# Designing a minibinder against thiamine pyrimidine synthase

A loop tyrosine of the target, thiamine pyrimidine synthase, lay among aromatic side chains from the second and third helices of a 72-residue minibinder. All structures and binding effects here were computed, not measured, and may be mistaken.

Target sequence: MSTLSDRRAFLRRGVGLAAFGLAVPTVLSACSDDDSDTATTSTGSAATTGPADYGDISFRLSYTQGVAFAGTYIAVSDGLYGKQGFGDVTLIPGGPSATPSPTDVGTGKAFLGVASTPDQVAAARLNNGAKVKIVGALYQKNSYAITSLTSAPISRPADMVGRKIGVQAVNTTVWEAFLAAAGIDADDVTAVPVQYDPTPLTTGEVDGWFSYVTNEPITLAAKGHQVTTMLLADNGYPLVAQVYIAQDSSISDRREELKAALKAEISGWVTQATTPSRGVDLTLQTYAKDAGLNKDVVTKVADVQNGLILTAGTRTAGLLTVSDALVDTNIRTLAASGYEIDAADLFDLSLLDEIYQESPELISGLPAVPAS

Starting binder: DDDEDEEAMLQRILRAIREAYGEDAPEIAEQLREFHDYYMKHKKEMDSDQRFHFWLQMEKFELSLERRRRRR

The two are predicted to dock like this:
């Protein structure tokens, strides 16, 4: 008997202080209107008398260098961290031999970082006692998709019934969770074991292909194939992705510093959303210049990933924000996947509330959400 | 060096499969081995985004094996 299907169905500082005088008046509500539009008040730190000086910062990428971090590259290269009071920024990539991102942030190797998925953070917190929380989500939707030819499209889960779907071994757990959440009986769909190359989709050997929307559909379209995608996030697997994480203690004791870092990141991603060539060029020319990247492909990846980042919700509430409804669906999806965790133990989105109250131009500076 | 790190990750995940499924899951171990061998054979033809997506899948898969082992 196939043991795979049986086991799966249920049932993964230093900016020029001398040039910038004092920032913050001392008086409550009346003075806050008049004097300070950029001043930073340190909380829980030694007293400060001038502009913020947070020193150097380490930032942990969720994986190796690539256009997935274009907004961070802009934030570093365009001096946006410097504007917030930081010195040098060190980007710490992931990789096959790297410690997990929640560990690097949880031990203080990085002050702020990105984890690929919220279940990685939940697992670190539940299983390893890591004192880190999600403070924002870059991708409002994970990038998993079913790709199909437009001549025989799969646009909703029910379209898979009686069809063959290529599923890579490493994606079997997500595939099974998706079928269960979508209410599709695994016996009604043929999951065909496949490798990384999506050619079986184009030859008709399979009807659909388990994909990342930022990967296979783009390469297939570049080769002239007419494809369409169905996002898992829209169809029962609504996890966010590329989540910003910080230590519990940073949230409480270095709150203004953490908000400053998040403002730098948001500013970089606002620039990426308005001027995507900037982040593409930085990726190609500076941060991943030796990675063999193709400009046309990277430009298309940046466009597709912008659709995961800039949605109707984030256009209204600001980048990185996560609505209460989306938090709730993520918690339920994590529980169904075996991660029983309270929202307050996994998320702290209150810094973003403060950021957008202080800097509403980060919302108004966003472009319109593209059609489709 | 990168080849050694990538091979070490494969061996770690193969051990995780045995722990999560026991000795009776040779098909998923073989499929993982084939997926990794494809990557190792073709990675020179991949750009950084393609390698990123490959390793993102491996990371997610390893996490799912740990969950299965604990739930067992």
């Amino acid at each position: 008997m196939s043991t795979l299907s049986d086991r799966r169905a249920f049932l993964r500082r230093g900016v020029g202080l001398a040039a910038f005088g004092l920032a913050v008046p001392t008086v409550l509500s009346a003075c806050s209107d008049d004097d300070s539009d950029t001043a930073t008040t340190s909380t829980g730190s030694a007293a400060t008398t001038g502009p913020a000086d947070y020193g150097d910062i380490s930032f942990r990428l969720s994986y190796t260098q690539g256009v997935a971090f274009a907004g961070t590259y802009i934030a570093v290269s365009d001096g946006l961290y410097g504007k917030q009071g930081f010195g040098d920024v060190t980007l710490i990539p992931g990789g096959p031999s790297a410690t997990p991102s929640p560990t690097d942030v949880g031990t203080g190797k990085a002050f702020l970082g990105v984890a690929s998925t919220p279940d990685q953070v939940a697992a670190a917190r539940l299983n390893n006692g890591a004192k880190v929380k999600i403070v924002g989500a870059l991708y409002q939707k994970n990038s998993y998709a079913i790709t199909s030819l437009t001549s025989a499209p799969i646009s909703r889960p029910a379209d898979m019934v009686g069809r063959k779907i290529g599923v890579q071994a490493v994606n079997t757990t997500v595939w099974e969770a998706f079928l269960a959440a979508a209410g599709i009986d695994a016996d009604d769909v043929t999951a065909v074991p496949v490798q990384y190359d999506p050619t079986p989709l184009t030859t008709g050997e399979v009807d659909g292909w388990f994909s990342y929307v930022t990967n296979e559909p783009i390469t297939l379209a570049a080769k002239g194939h007419q494809v369409t995608t169905m996002l898992l996030a829209d169809n029962g697997y609504p996890l966010v992705a590329q989540v910003y994480i910080a230590q519990d203690s940073s949230i409480s004791d270095r709150r203004e510093e953490l908000k400053a870092a998040l403002k730098a990141e948001i500013s970089g991603w606002v620039t990426q959303a308005t001027t995507p060539s900037r982040g593409v060029d930085l990726t190609l020319q500076t941060y991943a210049k030796d990675a063999g990247l193709n400009k046309d492909v990277v430009t298309k990846v940046a466009d597709v990933q912008n659709g995961l980042i800039l949605t109707a919700g984030t256009r209204t509430a600001g980048l990185l924000t996560v609505s209460d409804a989306l938090v709730d669906t993520n918690i339920r999806t994590l529980a169904a996947s075996g991660y029983e965790i309270d929202a307050a133990d996994l998320f702290d989105l209150s810094l973003l509330d403060e950021i957008y109250q202080e800097s509403p131009e980060l919302i108004s500076g966003l472009p319109a959400v593209p059609a489709s | 060096d990168d080849d050694e790190d990538e091979e070490a990750m494969l061996q770690r995940i193969l051990r995780a499969i045995r722990e999560a499924y026991g000795e009776d899951a040779p098909e998923i171990a073989e499929q993982l081995r084939e997926f990794h061998d494809y990557y190792m054979k073709h990675k020179k033809e991949m750009d950084s985004d393609q390698r990123f997506h490959f390793w993102l899948q491996m990371e997610k898969f390893e996490l799912s094996l740990e969950r299965r082992r604990r739930r067992r």

Step 1. The Asp5His/Arg51Trp variant was predicted to lose much of its affinity. Binder Asp5 had hydrogen-bonded to target Ser97, while binder Arg51 had only grazed target Ala291. No reliable pose emerged to show whether a lost bond or added bulk mattered, and the starting design stayed.

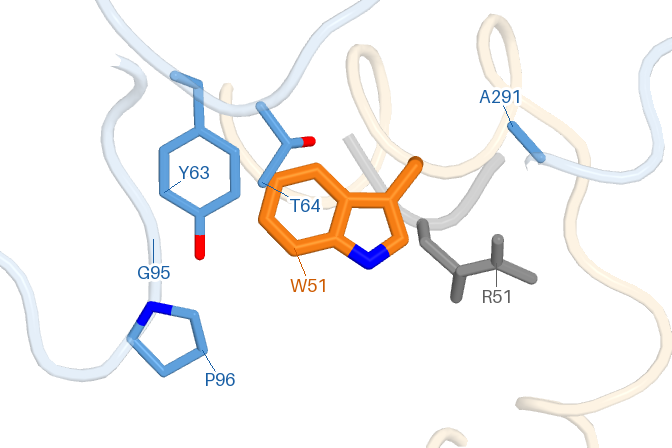
Arg51Trp overlaid on the earlier pose near target Tyr63, Pro96 and Ala291, with the old side chain gray, the new one orange and target residues blue. Throughout, dashed lines are the polar contacts of just the one model drawn; some don't hold up in repeat predictions, and the text doesn't count them.

Step 2. Phe52Val/Lys60Trp was modelled to associate far less readily than the running best. In binder helix 3, Phe52 had rested on target Tyr63, and Lys60 had formed a salt bridge with target Asp119. Shrinking one side chain or enlarging the other may have spoiled the fit, but the variant could not be placed confidently and was dropped.

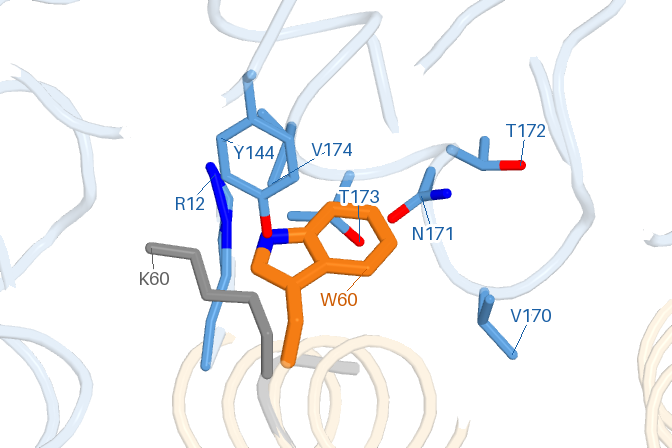
Lys60Trp overlaid on the earlier pose near target Tyr144, Val170 and Val174.

Step 3. With Asp24Ala/Leu63Glu, the binder was expected to bind less readily. Its Asp24 had made no lasting contact, whereas its Leu63 had lain against target Asp119 and Gln120. Replacing that packing with a carboxylate was a plausible cause, though the new pose was uncertain. Neither replacement was kept.

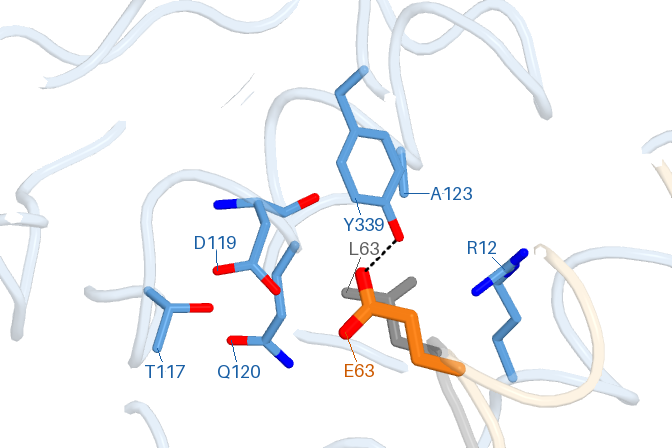
Leu63Glu beside target Asp119, Gln120 and Tyr339.

Step 4. The Arg67Ala variant was predicted to bind better and became the running best. Late in helix 3, the arginine had hydrogen-bonded to the backbone of target Ser337 and touched Gly338 and Tyr339. Alanine retained only the Tyr339 contact, suggesting that the long, charged side chain had cost more to accommodate than it returned.

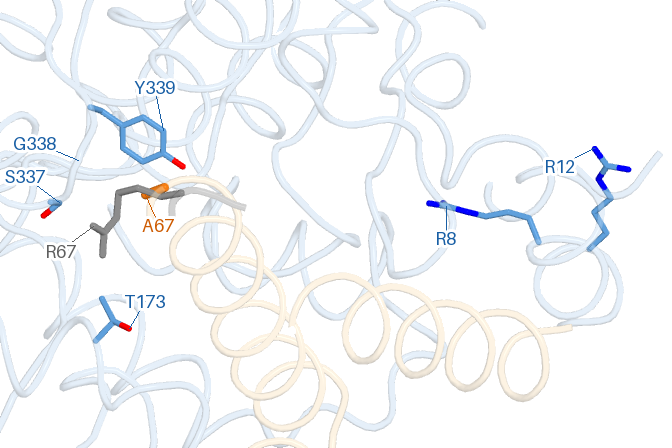
Arg67Ala beside target Ser337, Gly338 and Tyr339.

Step 5. Gln50Glu/Arg71Tyr lost predicted affinity and was discarded. Binder position 50 gave up a backbone hydrogen bond to target Tyr196, while the new tyrosine settled against target Gly338. Contacts with target Pro96 and Ser116 were also lost elsewhere, and these losses probably outweighed the added packing.

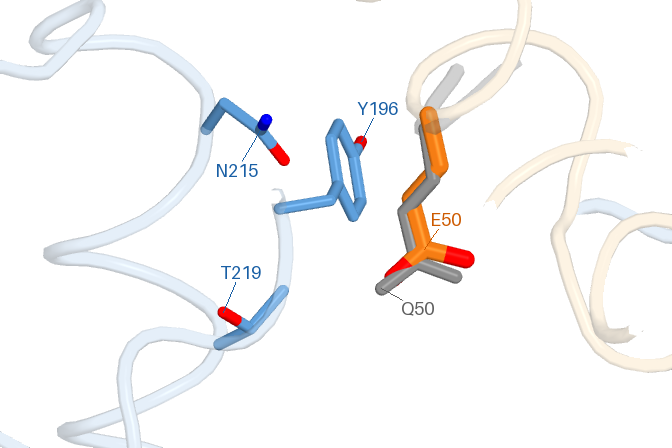
Gln50Glu beside target Tyr196, Asn215 and Thr219.

Step 6. Lys60Gln was computed to associate about as readily as the running best, which stayed unchanged. Glutamine traded lysine's salt bridge to target Asp119 and hydrogen bond to Tyr237 for a hydrogen bond to target Thr117. The salt bridge therefore appeared dispensable.

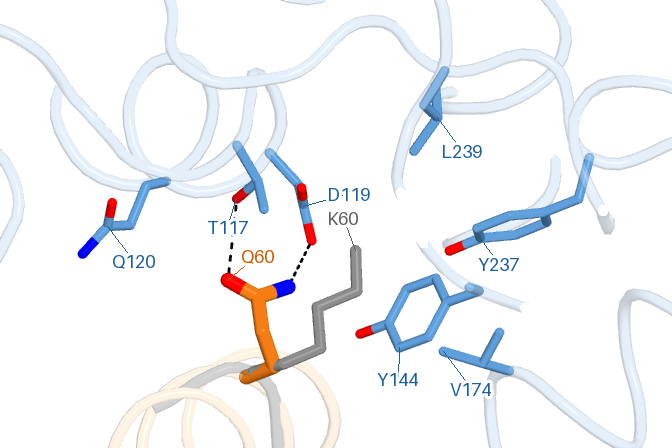
Lys60Gln beside target Thr117, Asp119 and Tyr237.

Step 7. Carrying Glu34Asp/Tyr38Glu in helix 2, the binder was predicted to bind less readily. The shorter aspartate lost a hydrogen bond to target Gln195, and position 38 left target Tyr196 and Asp197 to lean on Gln195. Either reduced reach or the missing ring could have been responsible, and both replacements were dropped.

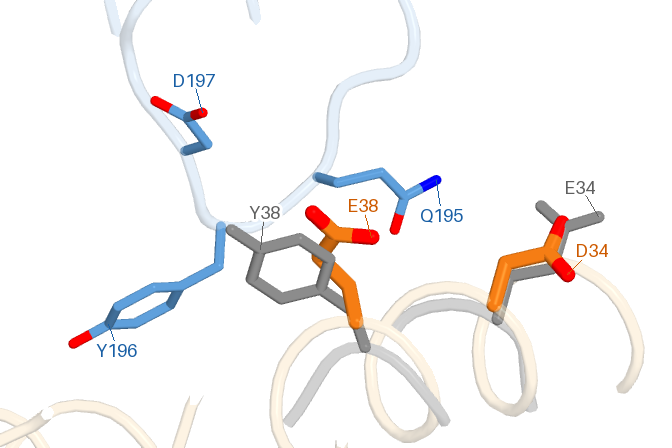
Glu34Asp/Tyr38Glu beside target Gln195, Tyr196 and Asp197.

Step 8. The Leu56Glu variant bound worse in the prediction and was set aside. Glutamate preserved leucine's contact with target Tyr212 and added a hydrogen bond to Ser116. However, binder Glu59 lost its bonds to target Ser116 and Gln120, and binder Phe54 left target Tyr196. The neighbouring glutamates may have repelled each other or competed for the serine.

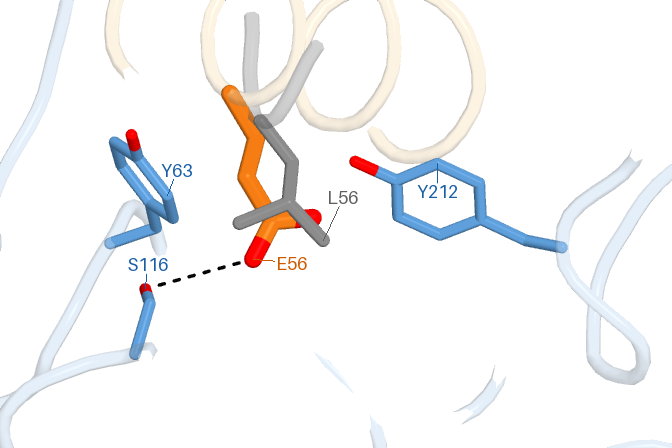
Leu56Glu beside target Tyr63, Ser116 and Tyr212.

Step 9. Leu56Tyr/Lys60Glu was predicted to gain affinity, and both replacements were carried forward. Position 56 moved from target Tyr212 to Tyr63 and hydrogen-bonded to Ser116, a pairing suited to a ring bearing a hydroxyl. Position 60 lost its salt bridge and bonded to target Gln120, despite the like charge of nearby Asp119. The pose shifted, with helix 1 leaving target Pro96 and Ser97 while binder Tyr21 reached target Thr173 and Glu176. Neither replacement could be credited alone.

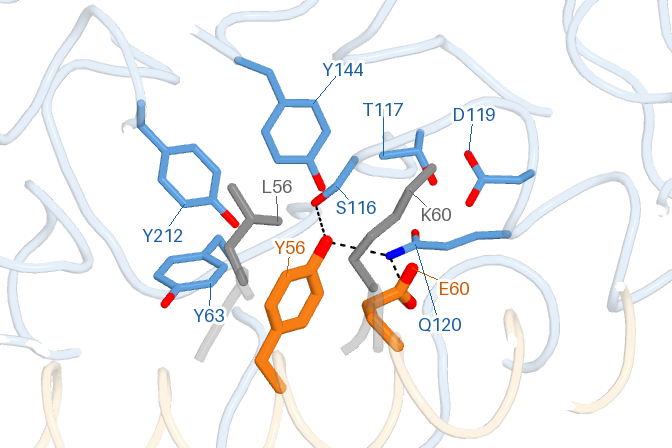
Leu56Tyr/Lys60Glu beside target Tyr63, Ser116, Asp119 and Gln120.

Step 10. His53Ser was modelled to associate far less readily than the running best, so histidine stayed. It had hydrogen-bonded to target Tyr63 and nestled against Tyr196 and Tyr212. Serine still touched target Tyr212 and bonded to Asn215, but the binder shifted and its Tyr21 contacts vanished. Serine was probably too small to span this tyrosine cluster.

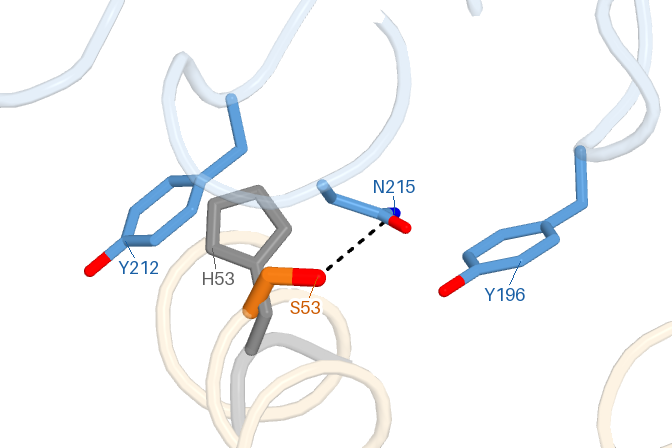
His53Ser near target Tyr196, Tyr212 and Asn215, with the old binder overlaid on the new pose.

Step 11. With Ala16Leu, the binder was expected to bind much as before. Neither side chain at this helix 1 position made steady target contact. A shifted pose added hydrogen bonds elsewhere, to target Tyr196 and Gly338, without evident benefit, and alanine was retained.

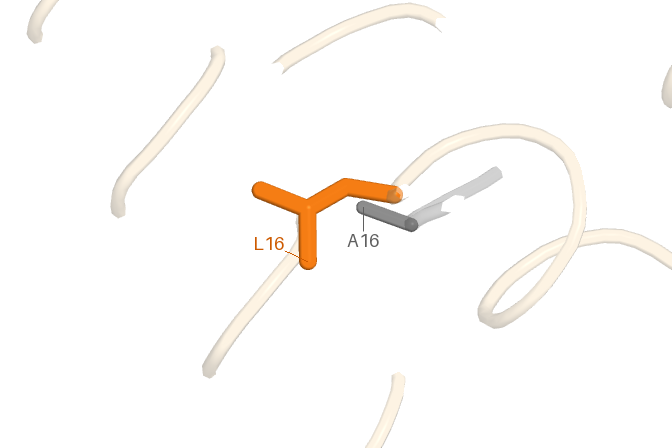
Ala16Leu, with no target residue near enough to draw.

Step 12. The Leu63Ile variant was computed to bind better and became the running best. Leucine had touched target Ala123, whereas isoleucine lay against target Asp119, Gln120 and Tyr339, preserving the backbone hydrogen bond to Tyr339. Binder Phe61 and Arg70 also gained contacts with target Ala169 and Tyr339, respectively. Branching nearer the backbone seemed to suit this surface.

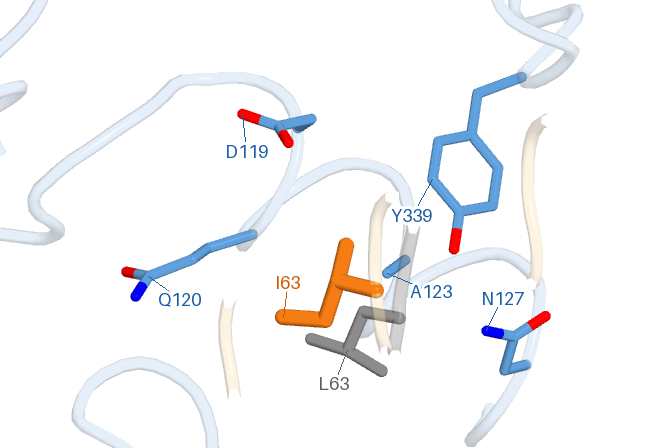
Leu63Ile beside target Asp119, Gln120, Ala123 and Tyr339.

Step 13. Ile28Phe brought a large loss of predicted affinity and was rejected. The helix 2 isoleucine had only brushed target Thr172, while phenylalanine packed against it. That added contact did not explain the loss, although the ring may have crowded the binder's own helices.

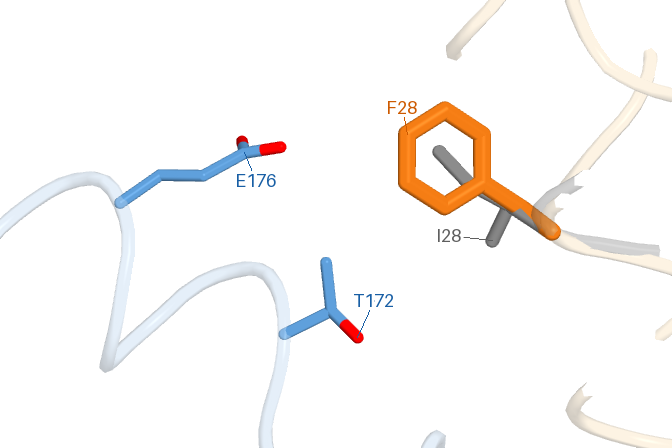
Ile28Phe beside target Thr172 and Glu176.

Step 14. Glu60Gln/Phe61Trp was predicted to associate far less readily than the running best and was not kept. Binder Glu60 had bonded to target Gln120, and binder Phe61 had covered target Ala169, Val170 and Thr173. Glutamine's tolerance in step 6 cast suspicion on tryptophan's bulk, but the design had since changed, and this variant gave no trustworthy pose.

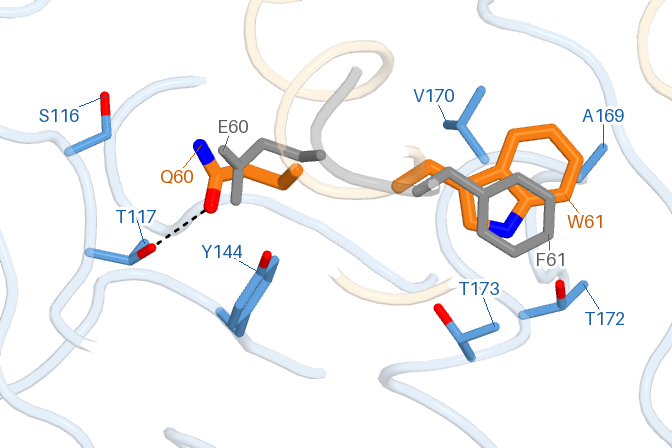
Glu60Gln/Phe61Trp beside target Thr117, Ala169, Val170 and Thr173.

Step 15. With Ile63Val, the binder was modelled to bind about as before, and isoleucine stayed. Valine kept the same contacts with target Asp119, Gln120 and Tyr339, while a shift in pose exchanged others elsewhere. The shared branching apparently mattered more than isoleucine's extra carbon.

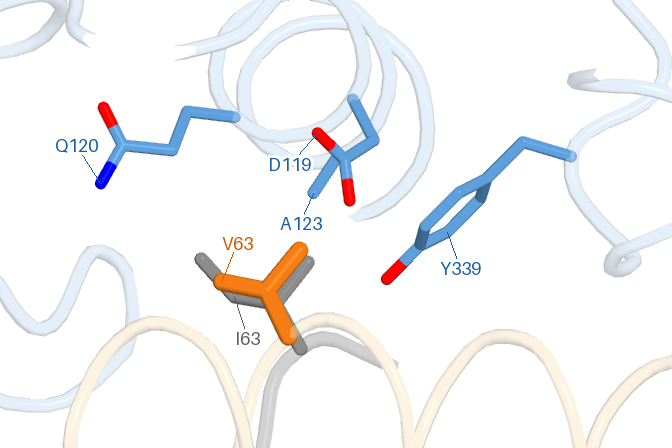
Ile63Val beside target Asp119, Gln120 and Tyr339.

The best design overall came from step 12 and carried Leu56Tyr/Lys60Glu/Leu63Ile/Arg67Ala. It was predicted to bind far better than the start, with a confidently modelled interface.

Final binder: DDDEDEEAMLQRILRAIREAYGEDAPEIAEQLREFHDYYMKHKKEMDSDQRFHFWYQMEEFEISLEARRRRR

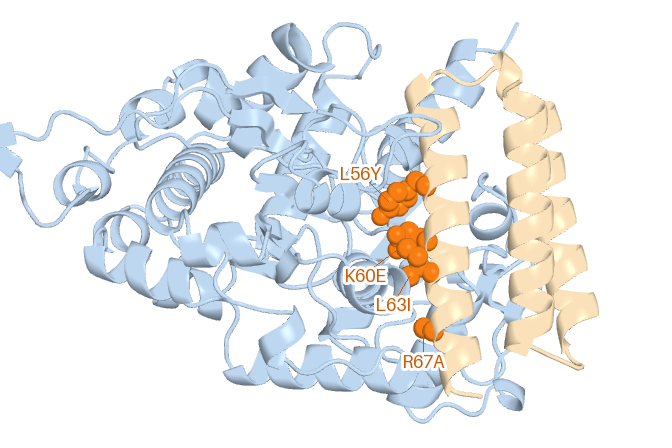
The final complex, with the target pale blue, the binder pale orange and side chains differing from the start as orange spheres.

The predictions favored an interface carried by binder helix 3. Its Phe52, His53 and Tyr56 placed rings around target Tyr63, with the latter two also supplying hydrogen bonds. Position 63 suited a beta-branched hydrophobic residue, and position 67 favored alanine over arginine beside target Tyr339. Position 60 accepted polar side chains without needing a salt bridge, though glutamate was tried only alongside Tyr56. Binder Phe35, Tyr38 and Phe61 added aromatic packing around target Val170 and Tyr196.

The predictions argued against shrinking binder His53 to serine, enlarging Ile28 to phenylalanine or placing glutamate at position 56. Less certainly, because they came in pairs, they also disfavored tryptophan at binder positions 51, 60 and 61, and glutamate at 38, 50 and 63.